The starting design was an antibody Fv set against a helical surface of a DUF3847 domain-containing protein from Eubacteriales.

Target: MDRSHAQGQETRKRNEQARRELREQERAEREAQITTLRQIRQNPKSSPGEKLRAVELLLELEKQGYFYL

Starting design: VH: EVQLVQSGAEVKKPGESLKISCKGSGYLFEVAFIGWVRQMPGKGLEWMGDIFPFLDDTTYSEKFKVQVTISADKSISTAYLQWSSLKASDTAMYYCARARVKPPPLRRDYMDYWGQGTLVTVSS VL: DIVMTQTPLSLSVTPGQPASISCRSSQSLVDSDGDTLLHWYLQKPGQSPQLLIYKASNRFSGVPDRFSGSGSGTDFTLKISRVEAEDVGVYYCSQTLGSSVTFGQGTKVEIK

The two are predicted to dock like this:
């Protein structure tokens, strides 16, 4: 068994897993942001200005491809 | 790549004012809490308060609420901790940290990312 | 304020051996959704605090699986199954149930 080749394959697997974990964290972050903004928009105690700002931010996230309104 | 970057160390005299900063990047700054944590030399962590920038909503620990002002400028993704008149007992390391939001409604939860700290030294 | 009490305040551990840190709260940390709002942080020497465990038992991203949290209500434990040199520092428990966040006193972990 070539130890140099095996080390190279193991390094690639670790790098691939790290990239997957980063993408999963980024998705979870966006979902939390969307949930927070929707709750502000839907809260009867939010001012009209706060609701408008929440919609603006939700539209920005939709433009980036994270969800649909 | 969430990052919180704090302003540099400060050396001040009693009675002087001070405003230190915490700039957030890599996330939507407005929709997470920024909390401030004091660590006196050789001591533990003390939560001072936080701000939810979207709502400009501040909460203070009872111990700190008349001693400091917490604010944010959403346009530059920056939170601030401010004293109008420093005391020698304000000598400490000050951290900012981003706290997760736990709805409903909105409350702070665990602090997942921390700034590097700002050392404030107040001496005669 | 919710008082958080850690024991021990200092712990000296032989490398490769387990360590256990207790945290007690002055009231239940279970919220109305059933979440336990108890979190653990590590401050390595000369560094900012970093999150280890959130909501009693969930490891934060990048935290080795030798760290585990457990407990319920008012009594909580952080365990390190095999202490390594990089694990030295001060461990803090913290609660976010109250209107103010509070921390335990810290537990200093050293290698002997």
């Amino acid at each position: 068994m070539d130890r140099s080749h095996a080390q190279g394959q193991e390094t690639r697997k670790r790098n691939e897993q790290a990239r997957r974990e980063l993408r999963e964290q980024e998705r979870a972050e966006r979902e939390a942001q969307i949930t927070t903004l929707r709750q502000i928009r839907q809260n009867p105690k939010s001012s009209p200005g706060e609701k408008l700002r929440a919609v603006e931010l939700l539209l920005e996230l939709e433009k980036q491809g994270y969800f649909y309104l | 790549e969430v990052q919180l970057v704090q302003s540099g160390a400060e050396v001040k005299k009693p009675g002087e004012s001070l405003k230190i900063s915490c700039k957030g990047s890599g996330y939507l700054f407005e929709v997470a809490f920024i909390g401030w944590v004091r660590q006196m030399p050789g001591k533990g962590l003390e939560w001072m308060g936080d701000i939810f920038p979207f709502l400009d909503d501040t909460t203070y620990s009872e111990k700190f609420k008349v001693q400091v002002t917490i604010s944010a400028d959403k346009s530059i993704s920056t939170a601030y901790l401010q004293w109008s008149s420093l005391k020698a007992s304000d000598t400490a390391m000050y951290y900012c940290a981003r706290a997760r939001v736990k709805p409903p409604p909105l409350r702070r939860d665990y602090m997942d990312y921390w700034g590097q700290g700002t050392l404030v030294t107040v001496s005669s | 304020d919710i008082v958080m009490t850690q024991t021990p305040l200092s712990l000296s551990v032989t490398p490769g051996q387990p360590a256990s840190i207790s945290c007690r709260s002055s009231q239940s940390l279970v919220d109305s959704d059933g979440d336990t709002l108890l979190h653990w942080y590590l401050q390595k020497p000369g560094q900012s605090p970093q999150l280890l465990i959130y909501k009693a038992s969930n490891r934060f991203s990048g935290v080795p699986d030798r760290f585990s949290g457990s407990g319920s209500g008012t009594d909580f434990t952080l365990k390190i199954s095999r202490v390594e040199a990089e694990d030295v520092g001060v461990y803090y428990c913290s609660q976010t149930l109250g209107s103010s966040v509070t921390f335990g006193q810290g537990t200093k972990v050293e290698i002997k």

All structures and binding outcomes here were predicted by computation, and none was measured. Binder residues carry H: or L: for the heavy or light chain, target residues have no prefix, and numbering is sequential along each chain.

The heavy chain dominated the starting interface. H:F54 lay against L37, I40, E50, R53, A54 and L57, with H:L28, H:V31, H:F52, H:L55 and H:L106 on and around this largely hydrophobic patch. H:E30 formed a salt bridge with R53, and H:P103 rested on Q39. H:R98 and H:R100 both paired with E29, which also had the like-charged H:D112 nearby. On the light chain, L:S61 hydrogen-bonded to Q25. This design was the first reference, the running best from which each candidate was made and against which it was judged.

## Candidate 1

H:A32I, H:P104K and H:P105D together were predicted to leave binding essentially unchanged. H:I32 just reached E29, H:K104 grazed Q39 as the proline had, and H:D105 stayed clear of the target. The neighbouring H:P103 moved from Q39 to T35. The substitutions were probably tolerated because they sat at the margin of the interface. None was carried forward.

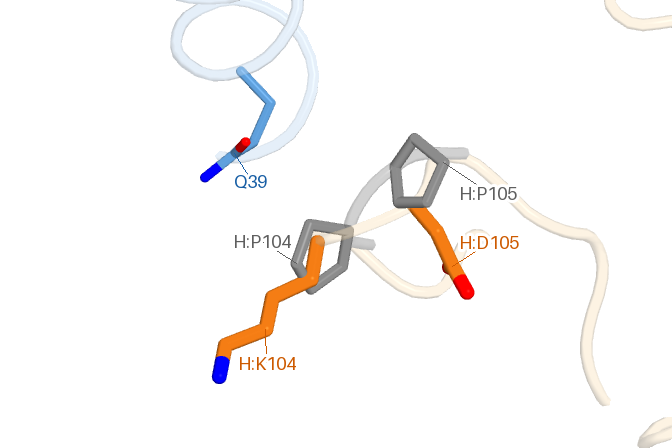
H:P104K and H:P105D near Q39, with old side chains in gray, new ones in orange and target residues in blue. The close-ups each come from a single predicted structure, whose polar contacts are dashed; a bond that most other predictions lack is treated as absent in the text.

## Candidate 2

With H:F52Y and H:Y113L, the Fv was predicted to bind more weakly. H:F52 had rested on T36 and I40, whereas tyrosine only brushed them, suggesting that the added hydroxyl fitted poorly there. H:L113 lost the tyrosine's faint contact with Q25, and the hydrogen bond from L:S61 to Q25 also disappeared. The reference stayed.

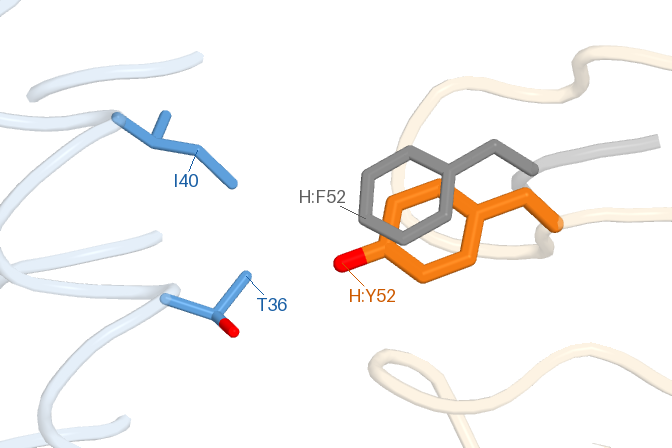
H:F52Y beside target T36 and I40.

## Candidate 3

The combination of H:E30M, H:F52K and H:V101Q was predicted to weaken binding and was set aside. H:M30 lay against L57 but could not keep the salt bridge to R53, H:K52 left T36 and I40, and H:Q101 drew closer to T36. The binder shifted, gaining backbone hydrogen bonds to E26 and Q33. These apparently did not repay the loss of a charge pair and an aromatic contact.

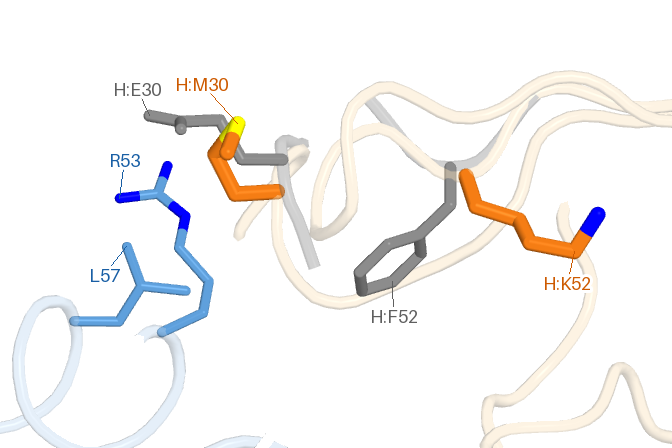
H:E30M and H:F52K with target R53 and L57, the old binder laid onto the new pose.

## Candidate 4

H:E30I, H:R100I and L:L97V gave a candidate predicted to bind far more weakly, and it was dropped. It could not be placed reliably on the target, so its contacts were unknown. In the reference, H:E30 paired with R53 and H:R100 with E29, while L:L97 made no lasting contact. Removing both salt bridges at once was a plausible cause.

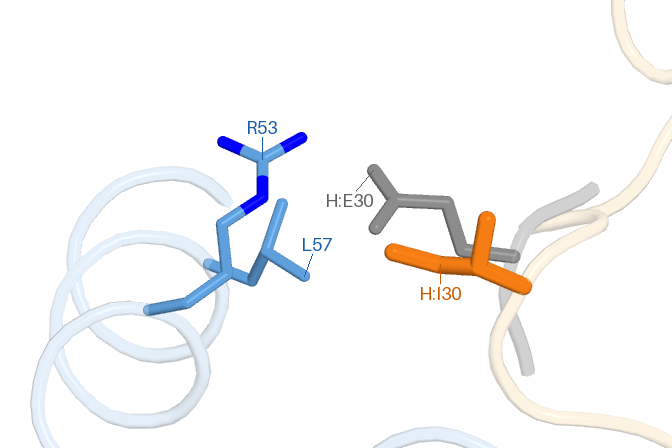
H:E30I with target R53 and L57.

## Candidate 5

Introducing H:L28D and H:V31Q into CDR-H1 was predicted to weaken binding greatly, and neither was kept. H:L28 had covered Q33 and L57, and H:V31 had covered Q33 and L37. The candidate had no dependable modelled position. Charged and polar groups are costly to strip of water, which may have made them poor partners for the target's leucines.

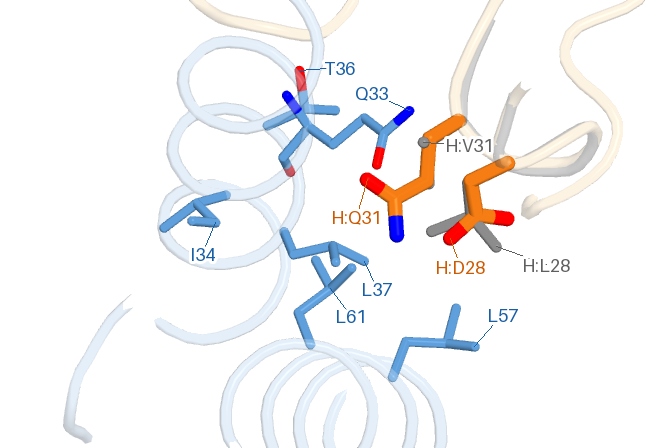
H:V31Q and H:L28D laid onto the earlier design's pose, with target Q33, I34, T36, L37, L57 and L61.

## Candidate 6

The candidate carrying H:R98Y and H:P105D was predicted to bind more tightly and became the reference. H:Y98 replaced the salt bridge to E29 with a hydrogen bond and close packing, while H:D105 only skimmed Q39. CDR-H1 gained backbone hydrogen bonds from H:G26 to R30 and from H:L28 to Q33, and H:L28 reached L61. Tyrosine seemed the likelier contributor, since H:P105D had also appeared in the neutral candidate 1, but it was not tested alone.

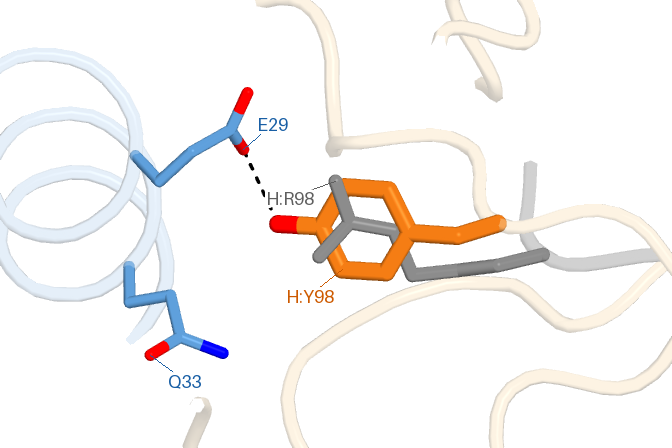
H:R98Y beside target E29 and Q33.

## Candidate 7

Pairing H:F52K with H:P103Y was predicted to weaken binding sharply, so the reference held. H:F52 had sat against T36, and H:P103 had lightly touched T35 and Q39. No trustworthy pose emerged for the candidate. Lysine may again have been unsuitable in place of the phenyl ring, and replacing proline may have loosened CDR-H3.

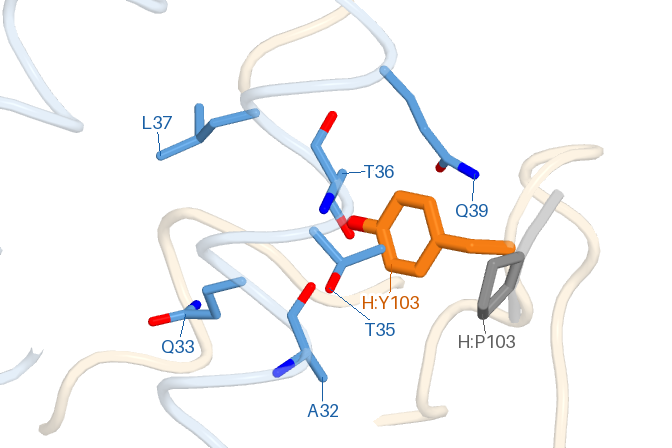
H:P103Y laid onto the earlier design's pose, with target A32, Q33, T35, T36, L37 and Q39.

## Candidate 8

H:A32I, H:P53L and the reversion H:Y98R were predicted to weaken binding and were not retained. H:R98 recovered its salt bridge to E29, H:I32 remained marginal at Q33, and H:L53, like the proline, stayed off the target. Backbone hydrogen bonds from H:G26 to R30 and H:V31 to Q33 were lost, and H:K74 came near the like-charged R53. The result fitted a preference for H:Y98, although losing the proline could also have disturbed CDR-H2.

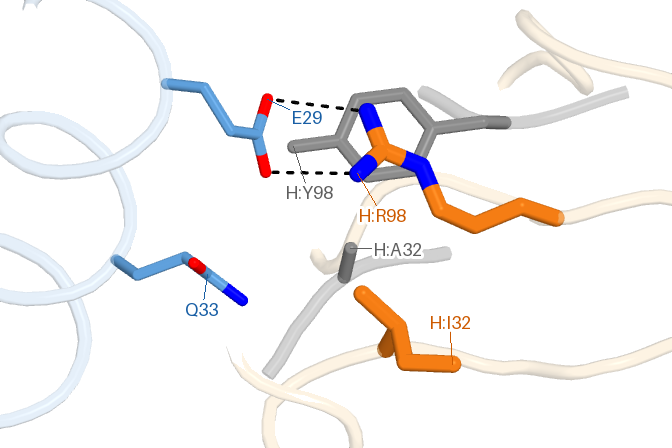
H:Y98R and H:A32I with target E29 and Q33.

## Candidate 9

Together, H:E30D, H:L106I and H:D112K were predicted to strengthen binding, and all were carried into the new reference. The shorter H:D30 kept the salt bridge to R53 while leaving L57. H:I106 settled onto T36 and I40, which leucine had only grazed. H:K112 turned a like-charge encounter with E29 into a salt bridge, and H:R100 gave up its own bridge while remaining against E29. H:L55 also gained contact with I40, and H:V101 with A32. Both the charge reversal and the closer hydrophobic fit may have helped.

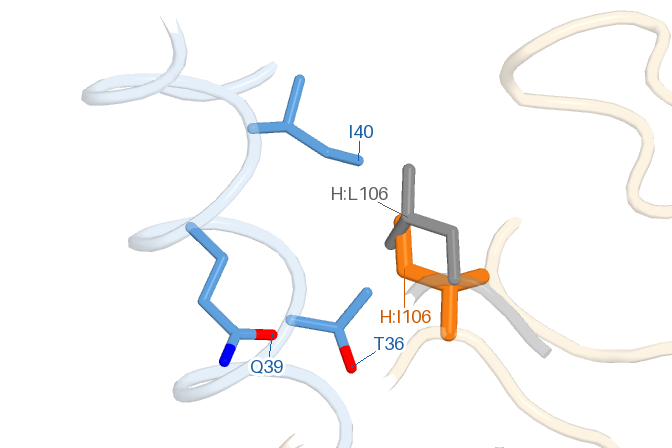
H:L106I with target T36, Q39 and I40.

## Candidate 10

After H:Y98N and H:Y113E, the design was predicted to bind more weakly and was discarded. H:N98 lost the hydrogen bond and packing at E29, probably because asparagine was too short, and H:E113 lost a slight contact with L22. H:R100 paired with E29 again and H:Y110 hydrogen-bonded to Q25 and E29, but these gains did not appear to compensate.

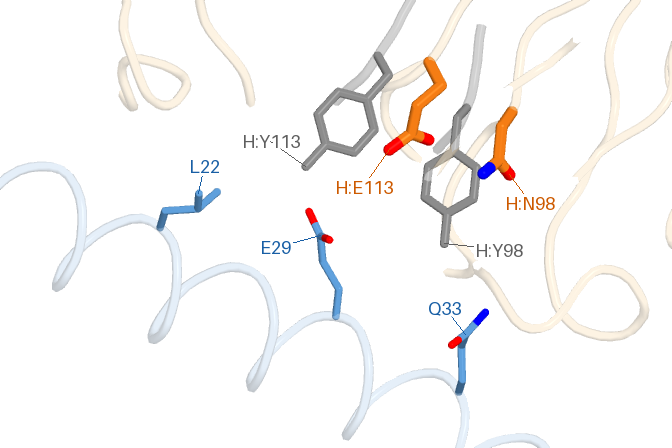
H:Y98N and H:Y113E with target L22, E29 and Q33.

## Candidate 11

H:P103E, L:R59S and L:S61T were predicted to weaken binding substantially, leaving the reference in place. H:E103 exchanged proline's packing against A32 and T35 for hydrogen bonds to T36 and Q39. L:S59 lost a faint contact with Q25, while L:T61 lay on Q25, giving up L22 and the hydrogen bond to the A18 backbone. H:V101 also left A32 and Q33, and H:L55 left I40. The new polar contacts seemed a poor trade for that packing.

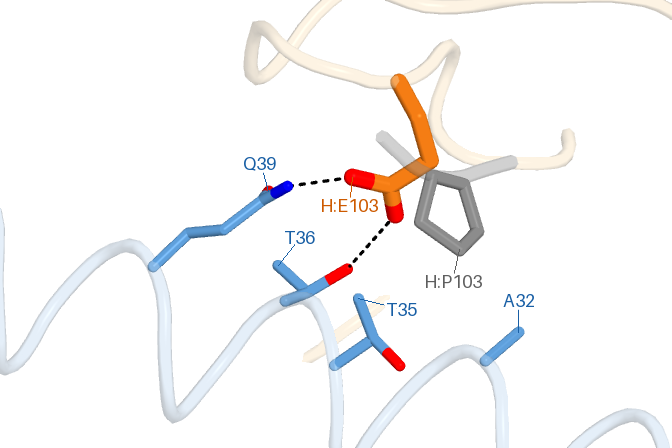
H:P103E with target A32, T35, T36 and Q39.

## Candidate 12

An Fv bearing H:F52Y and H:R100H was predicted to bind much more weakly and was not kept. H:Y52 touched T36 and I40 as lightly as phenylalanine did in this reference, so those contacts explained little. H:H100 lost contact with E29, and the binder shifted, taking H:F54 off L37, H:L55 off I40 and H:V101 off A32. That wider disruption probably mattered, though either substitution could have caused it.

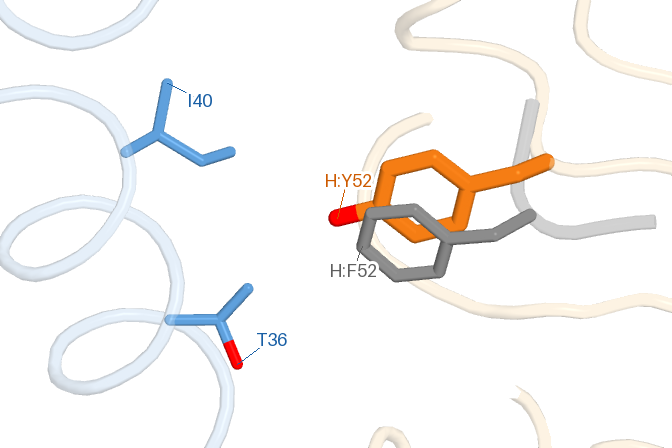
H:F52Y next to target T36 and I40.

## Candidate 13

Combining H:Y98R with H:V101S was predicted to weaken binding severely, and the reference stood. Arginine again formed a salt bridge with E29 in place of tyrosine's hydrogen bond and packing. H:V101 had fitted against A32, Q33 and T36, whereas serine offered only a hydrogen bond to T36. H:L55 also lost I40. Both new residues found polar partners, which suggested that the lost packing was worth more.

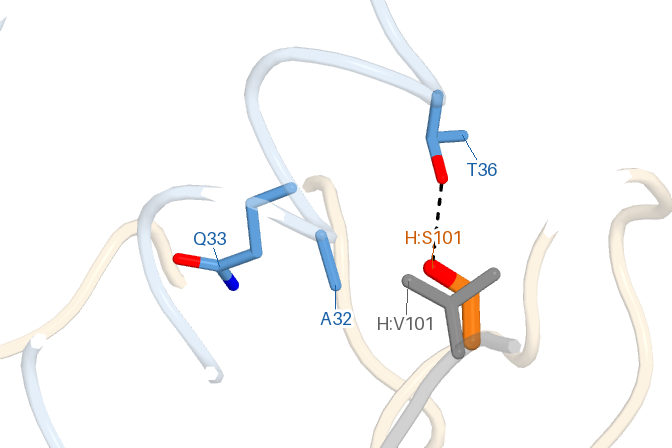
H:V101S with target A32, Q33 and T36.

## Candidate 14

With H:A32I and H:R100I, the candidate was predicted to bind more tightly and took over as the reference. H:I32 made glancing contact with E29 and Q33, where alanine had made none, and H:I100 lay against E29 as arginine had. H:L28 gained contact with R30, while H:Y110 and H:K112 hydrogen-bonded to Q25, so the benefit may have been indirect.

H:R100I had also been part of candidate 4, where it removed a salt bridge and accompanied the loss of H:E30. Here H:D30 held R53 and H:K112 already paired with E29, which plausibly made the arginine's charge dispensable.

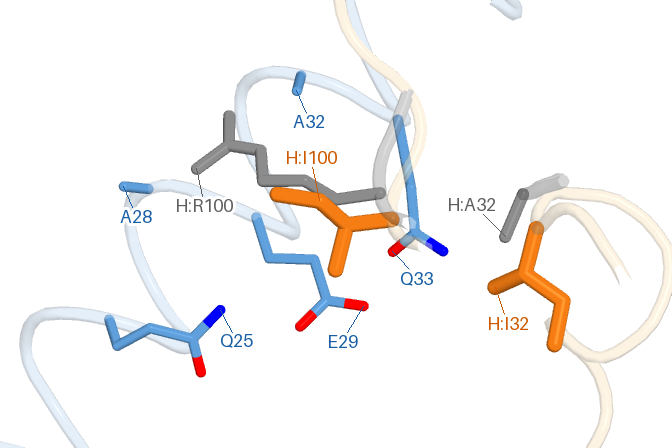
H:R100I and H:A32I with target Q25, A28, E29, A32 and Q33.

## Candidate 15

The substitutions H:Y27S and H:P104E were predicted to weaken binding and were dropped. H:Y27 had spread across E60, L61 and Q64, while the small serine only brushed L57 and E60. H:E104 lost the backbone hydrogen bond to Q39, and L:F60 came away from L22. Reduced aromatic coverage and a less constrained loop were both reasonable explanations.

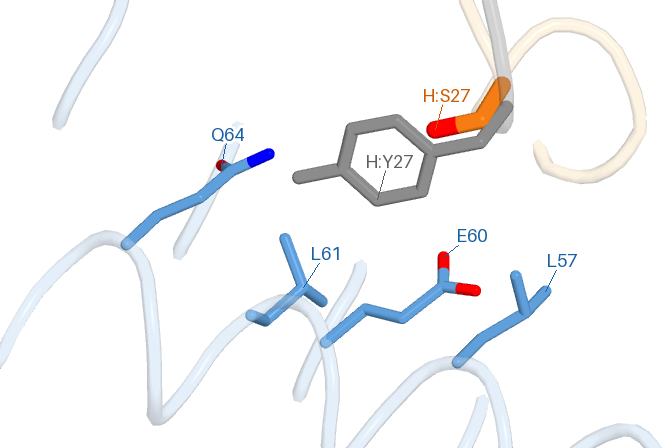
H:Y27S with target L57, E60, L61 and Q64.

## Candidate 16

H:V101I, H:P104G and H:K112Q produced a design predicted to bind far more weakly, and it was not adopted. The larger H:I101 kept T36 but lost A32 and Q33, while H:G104 preserved the backbone hydrogen bond to Q39. Neutral H:Q112 scarcely reached E29, losing both the salt bridge and lysine's contacts with Q25. H:Y110 also lost its hydrogen bond to Q25, although L:Y54 gained one. The missing charge and the poorer fit of isoleucine probably both contributed.

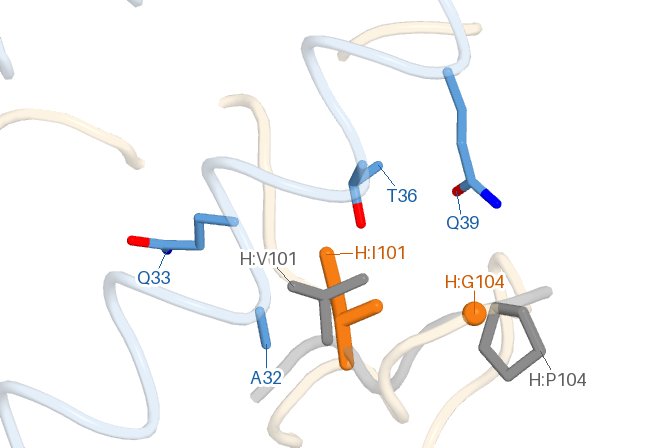
H:V101I and H:P104G with target A32, Q33, T36 and Q39.

## The resulting design

Candidate 14 was the best overall. It was predicted to bind far more tightly than the starting design, with a confidently modelled interface, and carried H:E30D, H:A32I, H:R98Y, H:R100I, H:P105D, H:L106I and H:D112K. Its light chain was unchanged.

Final design: VH: EVQLVQSGAEVKKPGESLKISCKGSGYLFDVIFIGWVRQMPGKGLEWMGDIFPFLDDTTYSEKFKVQVTISADKSISTAYLQWSSLKASDTAMYYCAYAIVKPPDIRRDYMKYWGQGTLVTVSS VL: DIVMTQTPLSLSVTPGQPASISCRSSQSLVDSDGDTLLHWYLQKPGQSPQLLIYKASNRFSGVPDRFSGSGSGTDFTLKISRVEAEDVGVYYCSQTLGSSVTFGQGTKVEIK

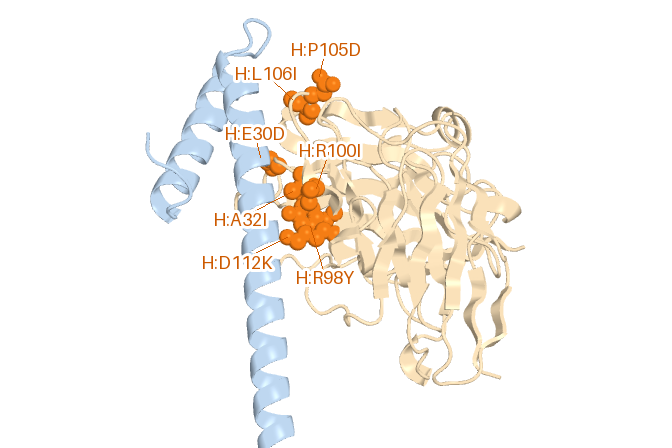
The whole final complex, with the target in pale blue, the binder in pale orange and side chains that differ from the start as orange spheres.

## What the predictions favored

Because substitutions always came in groups, preferences at single positions remained inferences. The predictions favored hydrophobic coverage of the surface around L37, I40, L57 and L61. H:F54, which was never varied, sat at its centre, supported by the aromatic H:Y27 and the aliphatic H:L28, H:V31, H:L55 and H:I106. Beside it, R53 was best matched by an acidic residue, H:D30 or H:E30.

Around E29, the favored arrangement combined a hydrogen-bonding ring at H:Y98, a positive charge at H:K112 and, with that charge present, a nonpolar H:I100. Compact H:V101 and H:P103 suited the helix from A32 to T36. At the rim, H:Y110 and H:K112 held Q25, L:F60 and L:S61 covered L22, and the H:P104 backbone bonded to Q39.

The predictions argued against polar replacements for H:Y27, H:L28 and H:V31, lysine or tyrosine in place of H:F52, and either a polar or a larger side chain in place of H:V101 or H:P103. They also disfavored leaving R53 unpaired or placing an acid next to E29. New hydrogen bonds or salt bridges that came at the cost of close packing generally went with weaker predicted binding.